Interviewer: What is the target?

Designer: A putative phage transglycosylase from Clostridium, or possibly one domain of it.

Interviewer: The target sequence is MVSCNKCNKDFEIQIKTKYYYGIEVQYFICPHCNEKYTYAVIDDYIREKRKELNNIKEKIKQCTKEKQVNKLINEQRKIIRNMKQYSDDYVKRLELGTQ

The starting design, a 91-residue minibinder, is VSERRRLELLVAQMEVQLQTVMEGVKFPDPRAADELQRLFDEARSLKSPRERAESFVQIARRLRELLGATDDRAEDLDELIDAGESILRRA

Computed backbone of the complex, before any changes:
Amino acid sequence: MVSCNKCNKDFEIQIKTKYYYGIEVQYFICPHCNEKYTYAVIDDYIREKRKELNNIKEKIKQCTKEKQVNKLINEQRKIIRNMKQYSDDYVKRLELGTQ
Amino acid sequence: VSERRRLELLVAQMEVQLQTVMEGVKFPDPRAADELQRLFDEARSLKSPRERAESFVQIARRLRELLGATDDRAEDLDELIDAGESILRRA
């Protein structure tokens, strides 16, 4: 449950999806004031990185060597950092397009 | 020594999994997003792996409350919470 930034009323997020070629935009709407909010933007880059993170997670489950587990965790940290930078840039472009 | 190192790796796994979910969802409500990020940054700086695990569990529970009703990453957060509580019970 979240509070609407515009009207301050509480509501539960109901995820809606809009598709462009290769891009999935998940959003939600405040039921009280109809303000639209982005929940997630998923494209081929993000999908590939999520797959890489999951593959590493599975490798960690099978690994018994402490040094190798630490290496795999550090690989995940790099991927997350890159995804964050990518997503932040993307959200800024969306904001410019809507304002 | 070896047990401490194993605990540090478990907590590092919790951190990465929690961050993965946090970074995958945008909350334009600045209060919720800023609160979660602040709590996460504070938790990451704690010296004790048990304190980090405790904080990560609390952050995961809060994030789980914020997720959309059908978001399947709720299972990832439940797994994280279970792992963290297991760590805390061993004391």
């Amino acid at each position: 449950m979240v509070s609407c930034n515009k009207c301050n009323k509480d509501f539960e997020i109901q995820i809606k999806t809009k598709y462009y070629y290769g891009i999935e935009v998940q959003y939600f709407i405040c039921p009280h004031c109809n303000e639209k909010y982005t929940y997630a933007v998923i494209d081929d880059y993000i999908r590939e990185k999520r797959k890489e993170l999951n593959n590493i997670k599975e490798k960690i489950k099978q690994c018994t060597k402490e040094k190798q587990v630490n290496k795999l965790i550090n690989e995940q940290r790099k991927i997350i950092r890159n995804m964050k930078q990518y997503s932040d840039d993307y959200v800024k472009r969306l904001e410019l397009g809507t304002q | 020594v070896s047990e401490r190192r194993r605990l540090e790796l478990l907590v590092a796994q919790m951190e990465v999994q929690l961050q993965t979910v946090m970074e995958g969802v945008k909350f334009p409500d600045p209060r919720a997003a800023d609160e979660l990020q602040r709590l996460f940054d504070e938790a990451r700086s704690l010296k004790s792996p048990r304190e980090r695990a405790e904080s990560f569990v609390q952050i995961a529970r809060r994030l789980r409350e914020l997720l959309g009703a059908t978001d399947d990453r709720a299972e990832d957060l439940d797994e994280l919470i279970d792992a963290g509580e297991s760590i805390l019970r061993r004391a």

Where does it sit?

Designer: Its first helix lies along the target's helices, while its loops meet the strands around target Y39. All structures here are predictions, and every effect on binding is computed from them rather than measured.

Interviewer: Take the binder edits D29->G/G68->A, both in loops. D29 grazes target S3 and N5, and G68's backbone hydrogen-bonds to target Y39.

Designer: This mutant is predicted to improve binding and becomes the template, the design that further edits build on. A68 keeps the bond and adds packing against target I15 and Y39. Its methyl may fill a small gap, though G29 could also contribute.

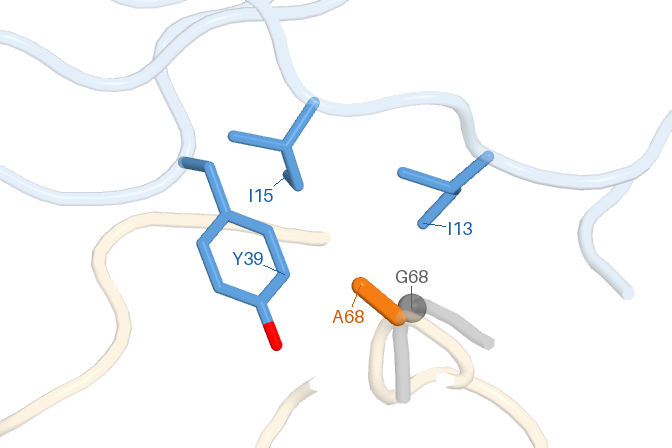
G68->A beside target I13, I15 and Y39, with old side chains in gray, new ones in orange and target residues in blue. Dashes in these pictures mark polar contacts in a single prediction; a bond that most other predictions lack is treated as absent in the text.

Interviewer: What about R5->P/T20->Y/D71->K? On helix 1, R5 brushes target E66, and T20 target L53 and I80. Loop residue D71 hydrogen-bonds to target Y39.

Designer: A predicted loss. Y20 hydrogen-bonds to target R50, but K71 abandons Y39 and the binder shifts, losing helix contacts. Proline may also distort the helix.

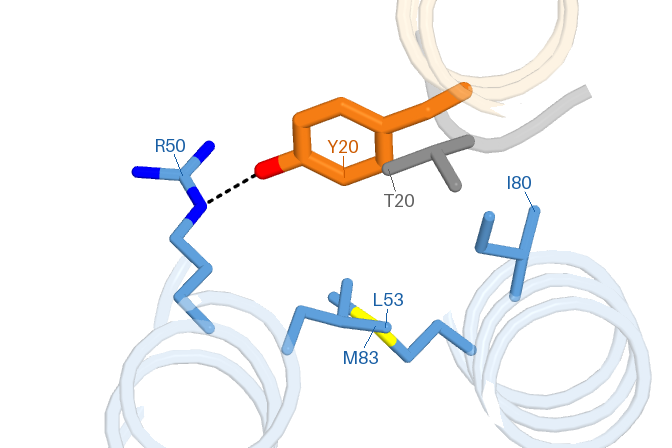
T20->Y with target R50, L53, I80 and M83.

Interviewer: And Q13->A/K26->P/F27->I? Q13 rests on target I60 and I73. In the first loop, K26 and F27 form backbone bonds with target Y39, and F27 packs against target V2, I13 and F28.

Designer: It underperforms in silico. A13 keeps only light contact and I27 has nothing steady. Proline lacks an amide hydrogen, which may be why the backbone bond at 26 disappears.

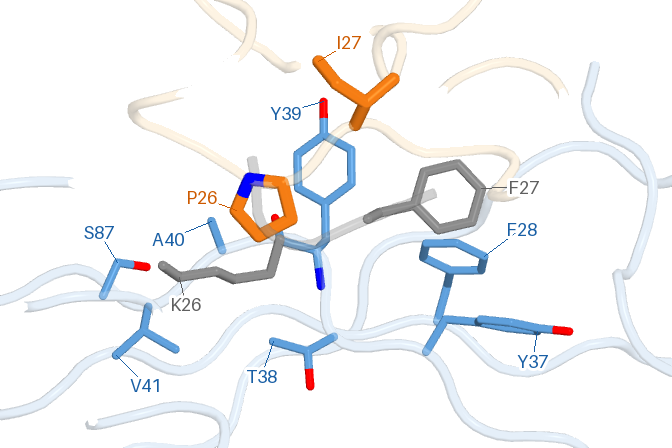
K26->P/F27->I near target F28, T38, Y39 and S87.

Interviewer: In R6->A/L9->D, helix 1's R6 skims target E66, while L9 lies against target E66 and N70.

Designer: The pair is predicted to impair binding. A6 loses contact, and D9 puts a negative charge beside E66, probably trading packing for repulsion.

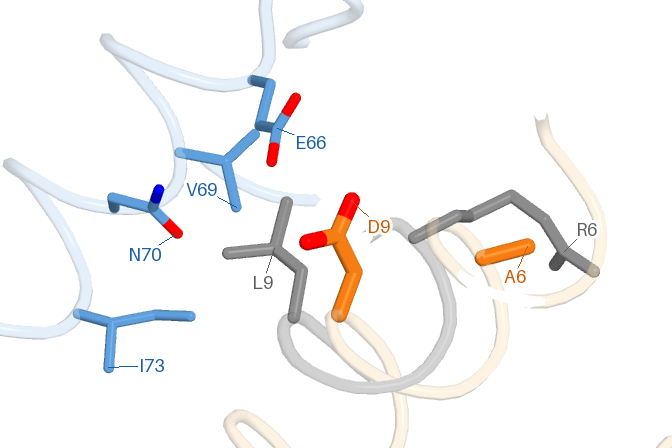
R6->A/L9->D facing target E66, V69, N70 and I73.

Interviewer: How does Q17->L/K26->H/I59->A fare? Q17 in helix 1 touches target K57, K26 bonds to target Y39 and S87, and I59 in helix 3 is off the interface.

Designer: It is a predicted loss. H26 keeps both bonds and reaches target V91, but L17 leaves K57. Shrinking I59 might also weaken the binder's own packing.

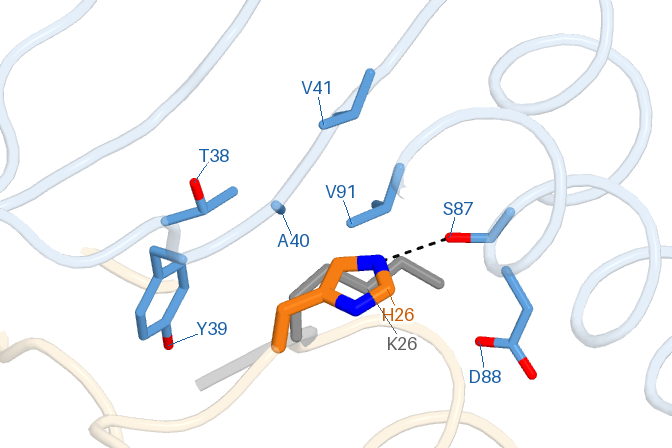
K26->H among target T38, Y39, S87 and V91.

Interviewer: And K26->H alone, starting from those same bonds?

Designer: Predicted binding is about unchanged, so the template stays. The ring adds packing on target Y39, S87, D88 and V91, while binder F27 loses a backbone bond to target T38. The previous loss therefore probably involves L17 or A59.

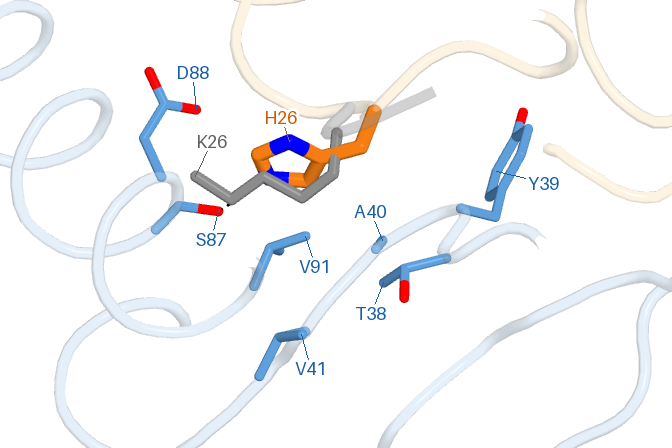
K26->H with target Y39, S87, D88 and V91.

Interviewer: Consider L9->Y/L67->R. L9 contacts target E66 and N70, and loop residue L67 grazes target Y39.

Designer: A large predicted loss, with no reliable placement of the binder. There are no trustworthy contacts to explain it.

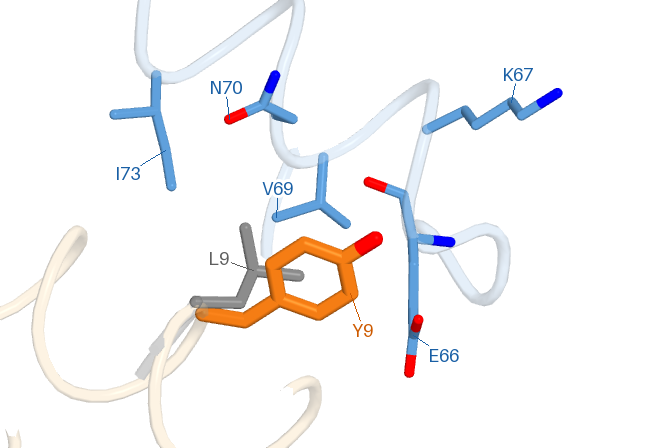
L9->Y overlaid on the template's pose, near target E66, N70 and I73.

Interviewer: What of G24->N/P28->L/D76->S? G24, ending helix 1, lies near target A40 and R50. Loop residue P28 brushes target N5, and helix 4's D76 forms a salt bridge with target K57.

Designer: This mutant underperforms in silico. L28 reaches target V2, but the salt bridge goes, as do the loop's backbone bonds from K26 to target Y39 and F27 to target T38. Either could matter.

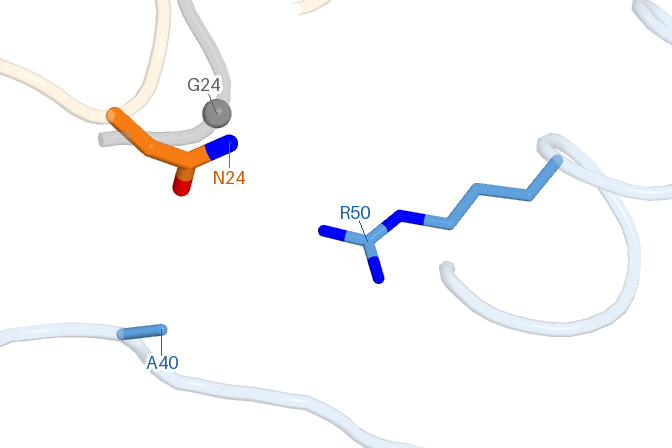
G24->N near target A40 and R50, with the old binder overlaid on the new pose.

Interviewer: V16->H changes a helix 1 residue that sits against target Q76 and R77.

Designer: That is predicted to impair binding severely. The binder shifts, H16 meets target I73 instead, and binder L9, A12 and Q13 lose packing. A bulky polar ring probably cannot fit where valine does.

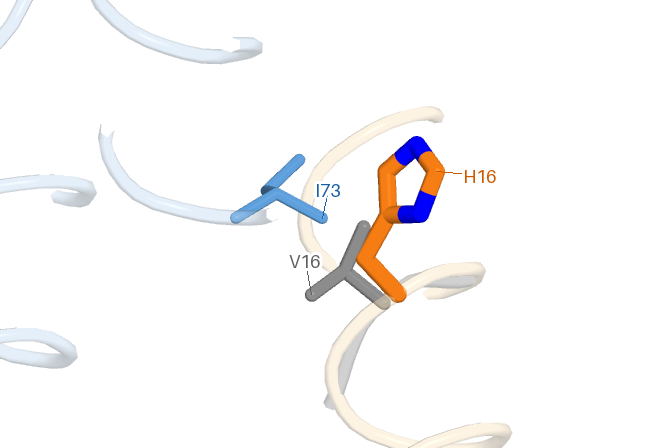
V16->H beside target I73, with the old binder overlaid on the new pose.

Interviewer: And L9->R/D71->N, where L9 packs against target E66 and N70, and D71 bonds to target Y39?

Designer: It badly underperforms in silico, and no dependable pose emerges. Every replacement of L9 so far accompanies a loss, but always alongside another edit, so the cause is unsettled.

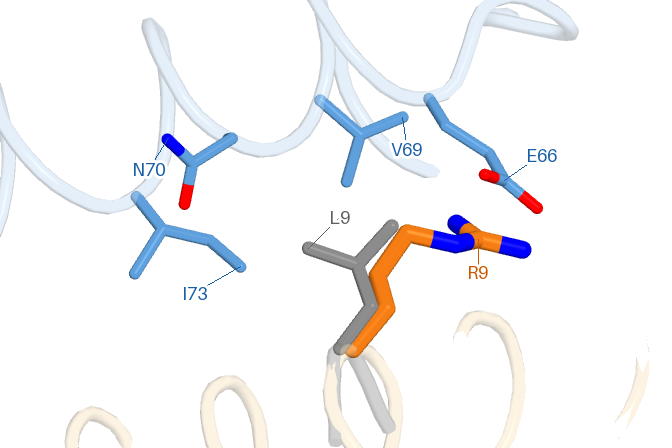
L9->R overlaid on the template's pose, near target E66, V69 and N70.

Interviewer: L66->M alters a helix 3 residue resting on target V2.

Designer: A predicted gain, and the new template. M66 still packs against V2, so the contacts do not explain it. Perhaps the flexible chain fits more comfortably.

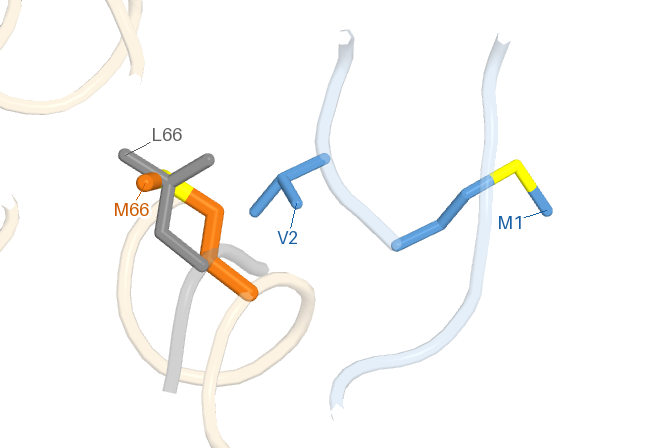
L66->M next to target M1 and V2.

Interviewer: What about R5->N? In this template R5 forms a salt bridge with target E66.

Designer: The prediction hardly moves, and R5 stays. N5 only skims target E66, suggesting that this bridge contributes little.

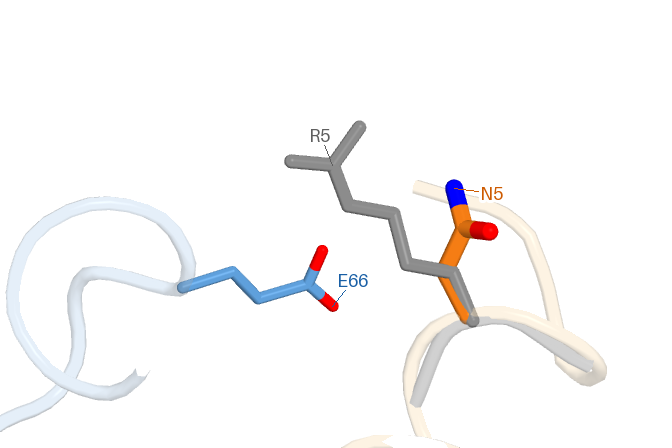
R5->N opposite target E66.

Interviewer: Take E8->R/G24->L/F27->L. E8 in helix 1 has no steady partner, G24's backbone bonds to target R50, and F27 packs against target I13, F28 and Y39.

Designer: Together they are predicted to impair binding. R8 pairs with target E66 and L24 reaches target M83, but L27 loses its contacts, as I27 does. The missing aromatic ring may outweigh both additions.

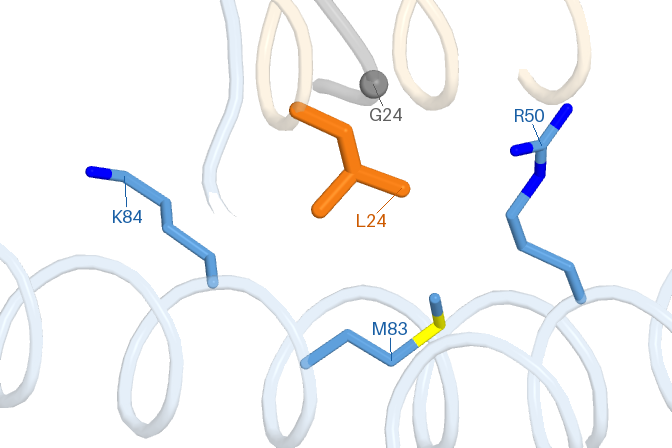
G24->L near target R50, M83 and K84.

Interviewer: And E23->A/V25->T? E23 in helix 1 leans on target K84, and loop residue V25 on target Y39.

Designer: A predicted loss. Both contacts become glancing. Threonine swaps a methyl for a hydroxyl, which probably suits the tyrosine ring less, though the edits are not separated.

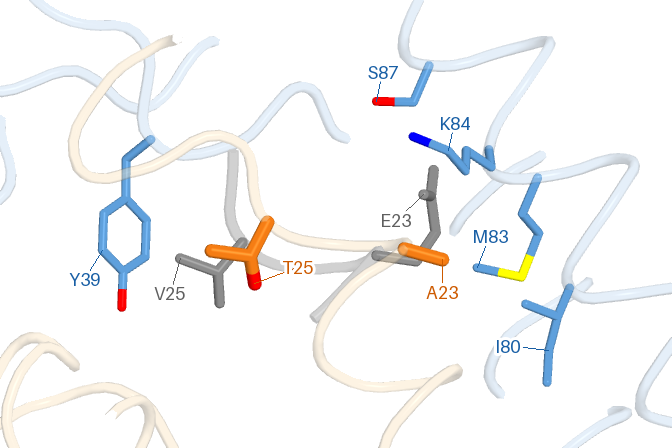
E23->A/V25->T with target Y39, I80 and K84.

Interviewer: How about Q13->D/E23->A/G24->L/K26->H? Q13 now only brushes target I60 and I73, E23 touches target K84, and the backbones of G24 and K26 bond to target R50 and Y39 respectively.

Designer: It outperforms the template in silico and replaces it. D13 forms a salt bridge with target K57, A23 stays on K84, L24 nestles against target I46, R50 and M83, and H26 covers target S87, D88 and V91. Charge pairing and added burial plausibly help, but no single edit earns the credit. A23, L24 and H26 each also appear in losing mutants, so context matters.

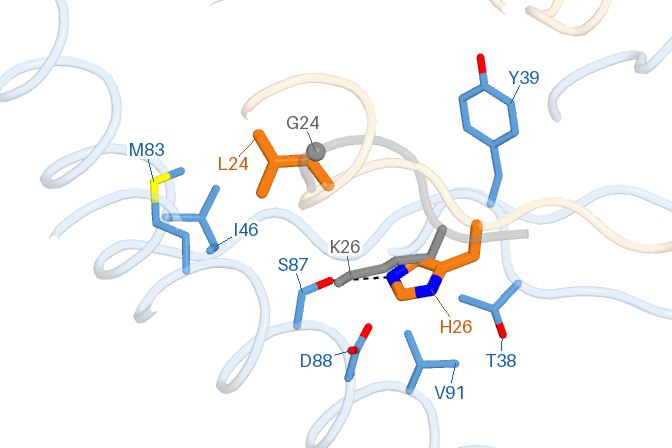
G24->L/K26->H among target Y39, I46, M83, S87 and V91.

Interviewer: Then E8->R/A12->I/S55->A. A12 in helix 1 grazes target I73, while E8 and helix 3's S55 have no steady target contact.

Designer: These are predicted to improve binding, and all are carried forward. R8 pairs with target E66 and hydrogen-bonds to target N70, while I12 packs against target I60 and I73. Binder R5 now bonds to the backbone of target K61 and C63. The charge match and larger hydrophobic side chain probably contribute, and A55 might steady its helix.

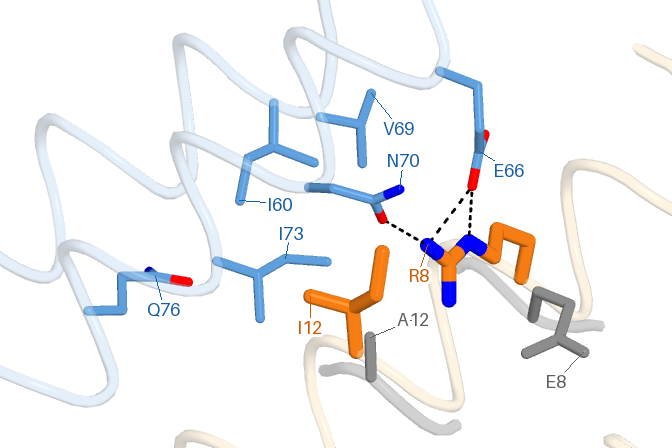
E8->R/A12->I facing target I60, E66, N70 and I73.

Interviewer: What happens with R5->H/I12->S/A23->V/R73->Y? R5 and I12 hold those contacts, A23 touches target K84, and helix 4's R73 sits near the like-charged target R50.

Designer: The mutant underperforms in silico. V23 adds packing on target I80 and M83, and Y73 hydrogen-bonds to R50. However, H5 drops the backbone bonds and S12 loses target I60, which probably costs more.

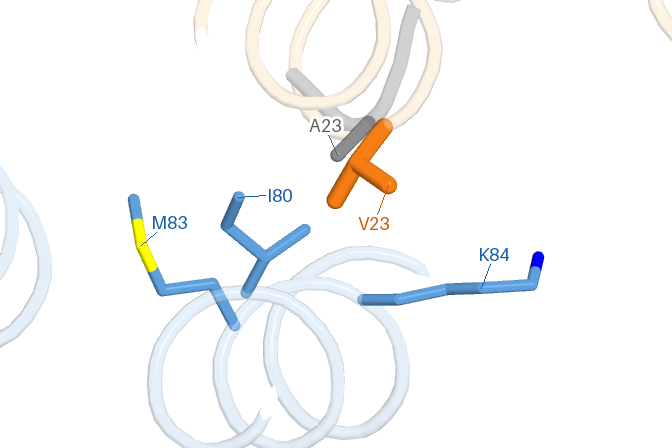
A23->V beside target I80, M83 and K84.

Interviewer: And A68->K? That loop alanine tucks against target I13, I15 and Y39, with a backbone bond to Y39.

Designer: It is predicted to impair binding. K68 only skims target E12, I13 and I15, the bond vanishes, and binder E65 and M66 lose hold of target M1 and V2. The niche seems too tight and nonpolar for lysine.

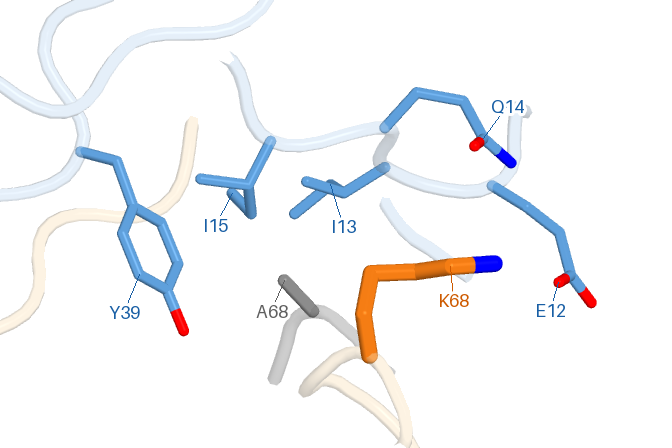
A68->K near target E12, I13, I15 and Y39.

Interviewer: Consider I12->V/A23->R/L24->I/L67->Y. I12 packs against target I60 and I73, A23 against K84, and L24 against I46, R50 and M83. L67 brushes target Y39.

Designer: A large predicted loss. The binder shifts, V12 keeps only I73, R23 finds no partner, I24 leaves its patch, and H26 loses its bonds to target Y39 and S87. Repulsion between R23 and target K84, or isoleucine's different branching, could be responsible.

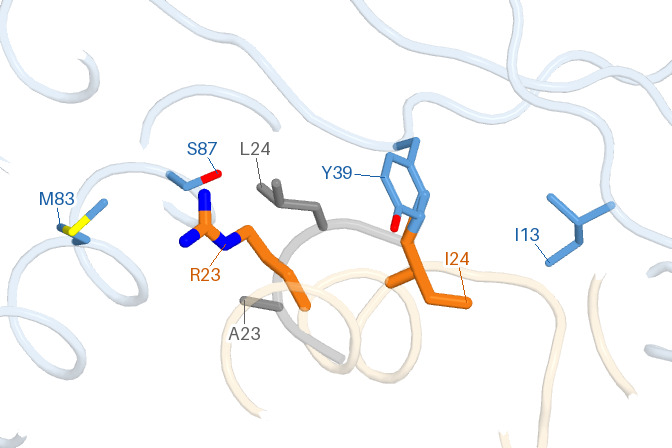
A23->R/L24->I near target Y39, M83 and S87, with the old binder overlaid on the new pose.

Interviewer: Which design is best overall?

Designer: The template carrying E8->R/A12->I/Q13->D/E23->A/G24->L/K26->H/D29->G/S55->A/L66->M/G68->A. It far outperforms the start in silico, with a confidently predicted interface.

Its sequence is VSERRRLRLLVIDMEVQLQTVMALVHFPGPRAADELQRLFDEARSLKSPRERAEAFVQIARRLREMLAATDDRAEDLDELIDAGESILRRA

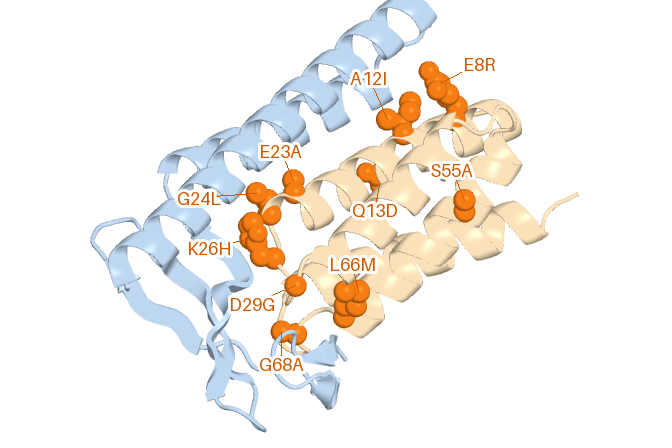
The final complex, with the target pale blue, the binder pale orange and side chains that differ from the start as orange spheres.

Interviewer: So what does this target want from a binder?

Designer: Along helix 1, the predictions favor well-fitted hydrophobic side chains: I12 against target I60 and I73, compact V16 against target Q76 and I80, and L24 against target I46 and M83. Complementary charges flank them, with R8 facing target E66 and D13 facing target K57.

Around target Y39, they favor nonpolar V25, backbone bonds from position 26 and small A68, and a hydrogen bond from D71. Nearby, they prefer aromatic F27 by target I13 and methionine at 66 by target V2.

The clearest things to avoid are histidine at 16 and lysine at 68. With less certainty, because the edits come in groups, the predictions also argue against replacing L9, putting proline at 26, removing the ring at 27, or adding like charges beside target E66 and K84.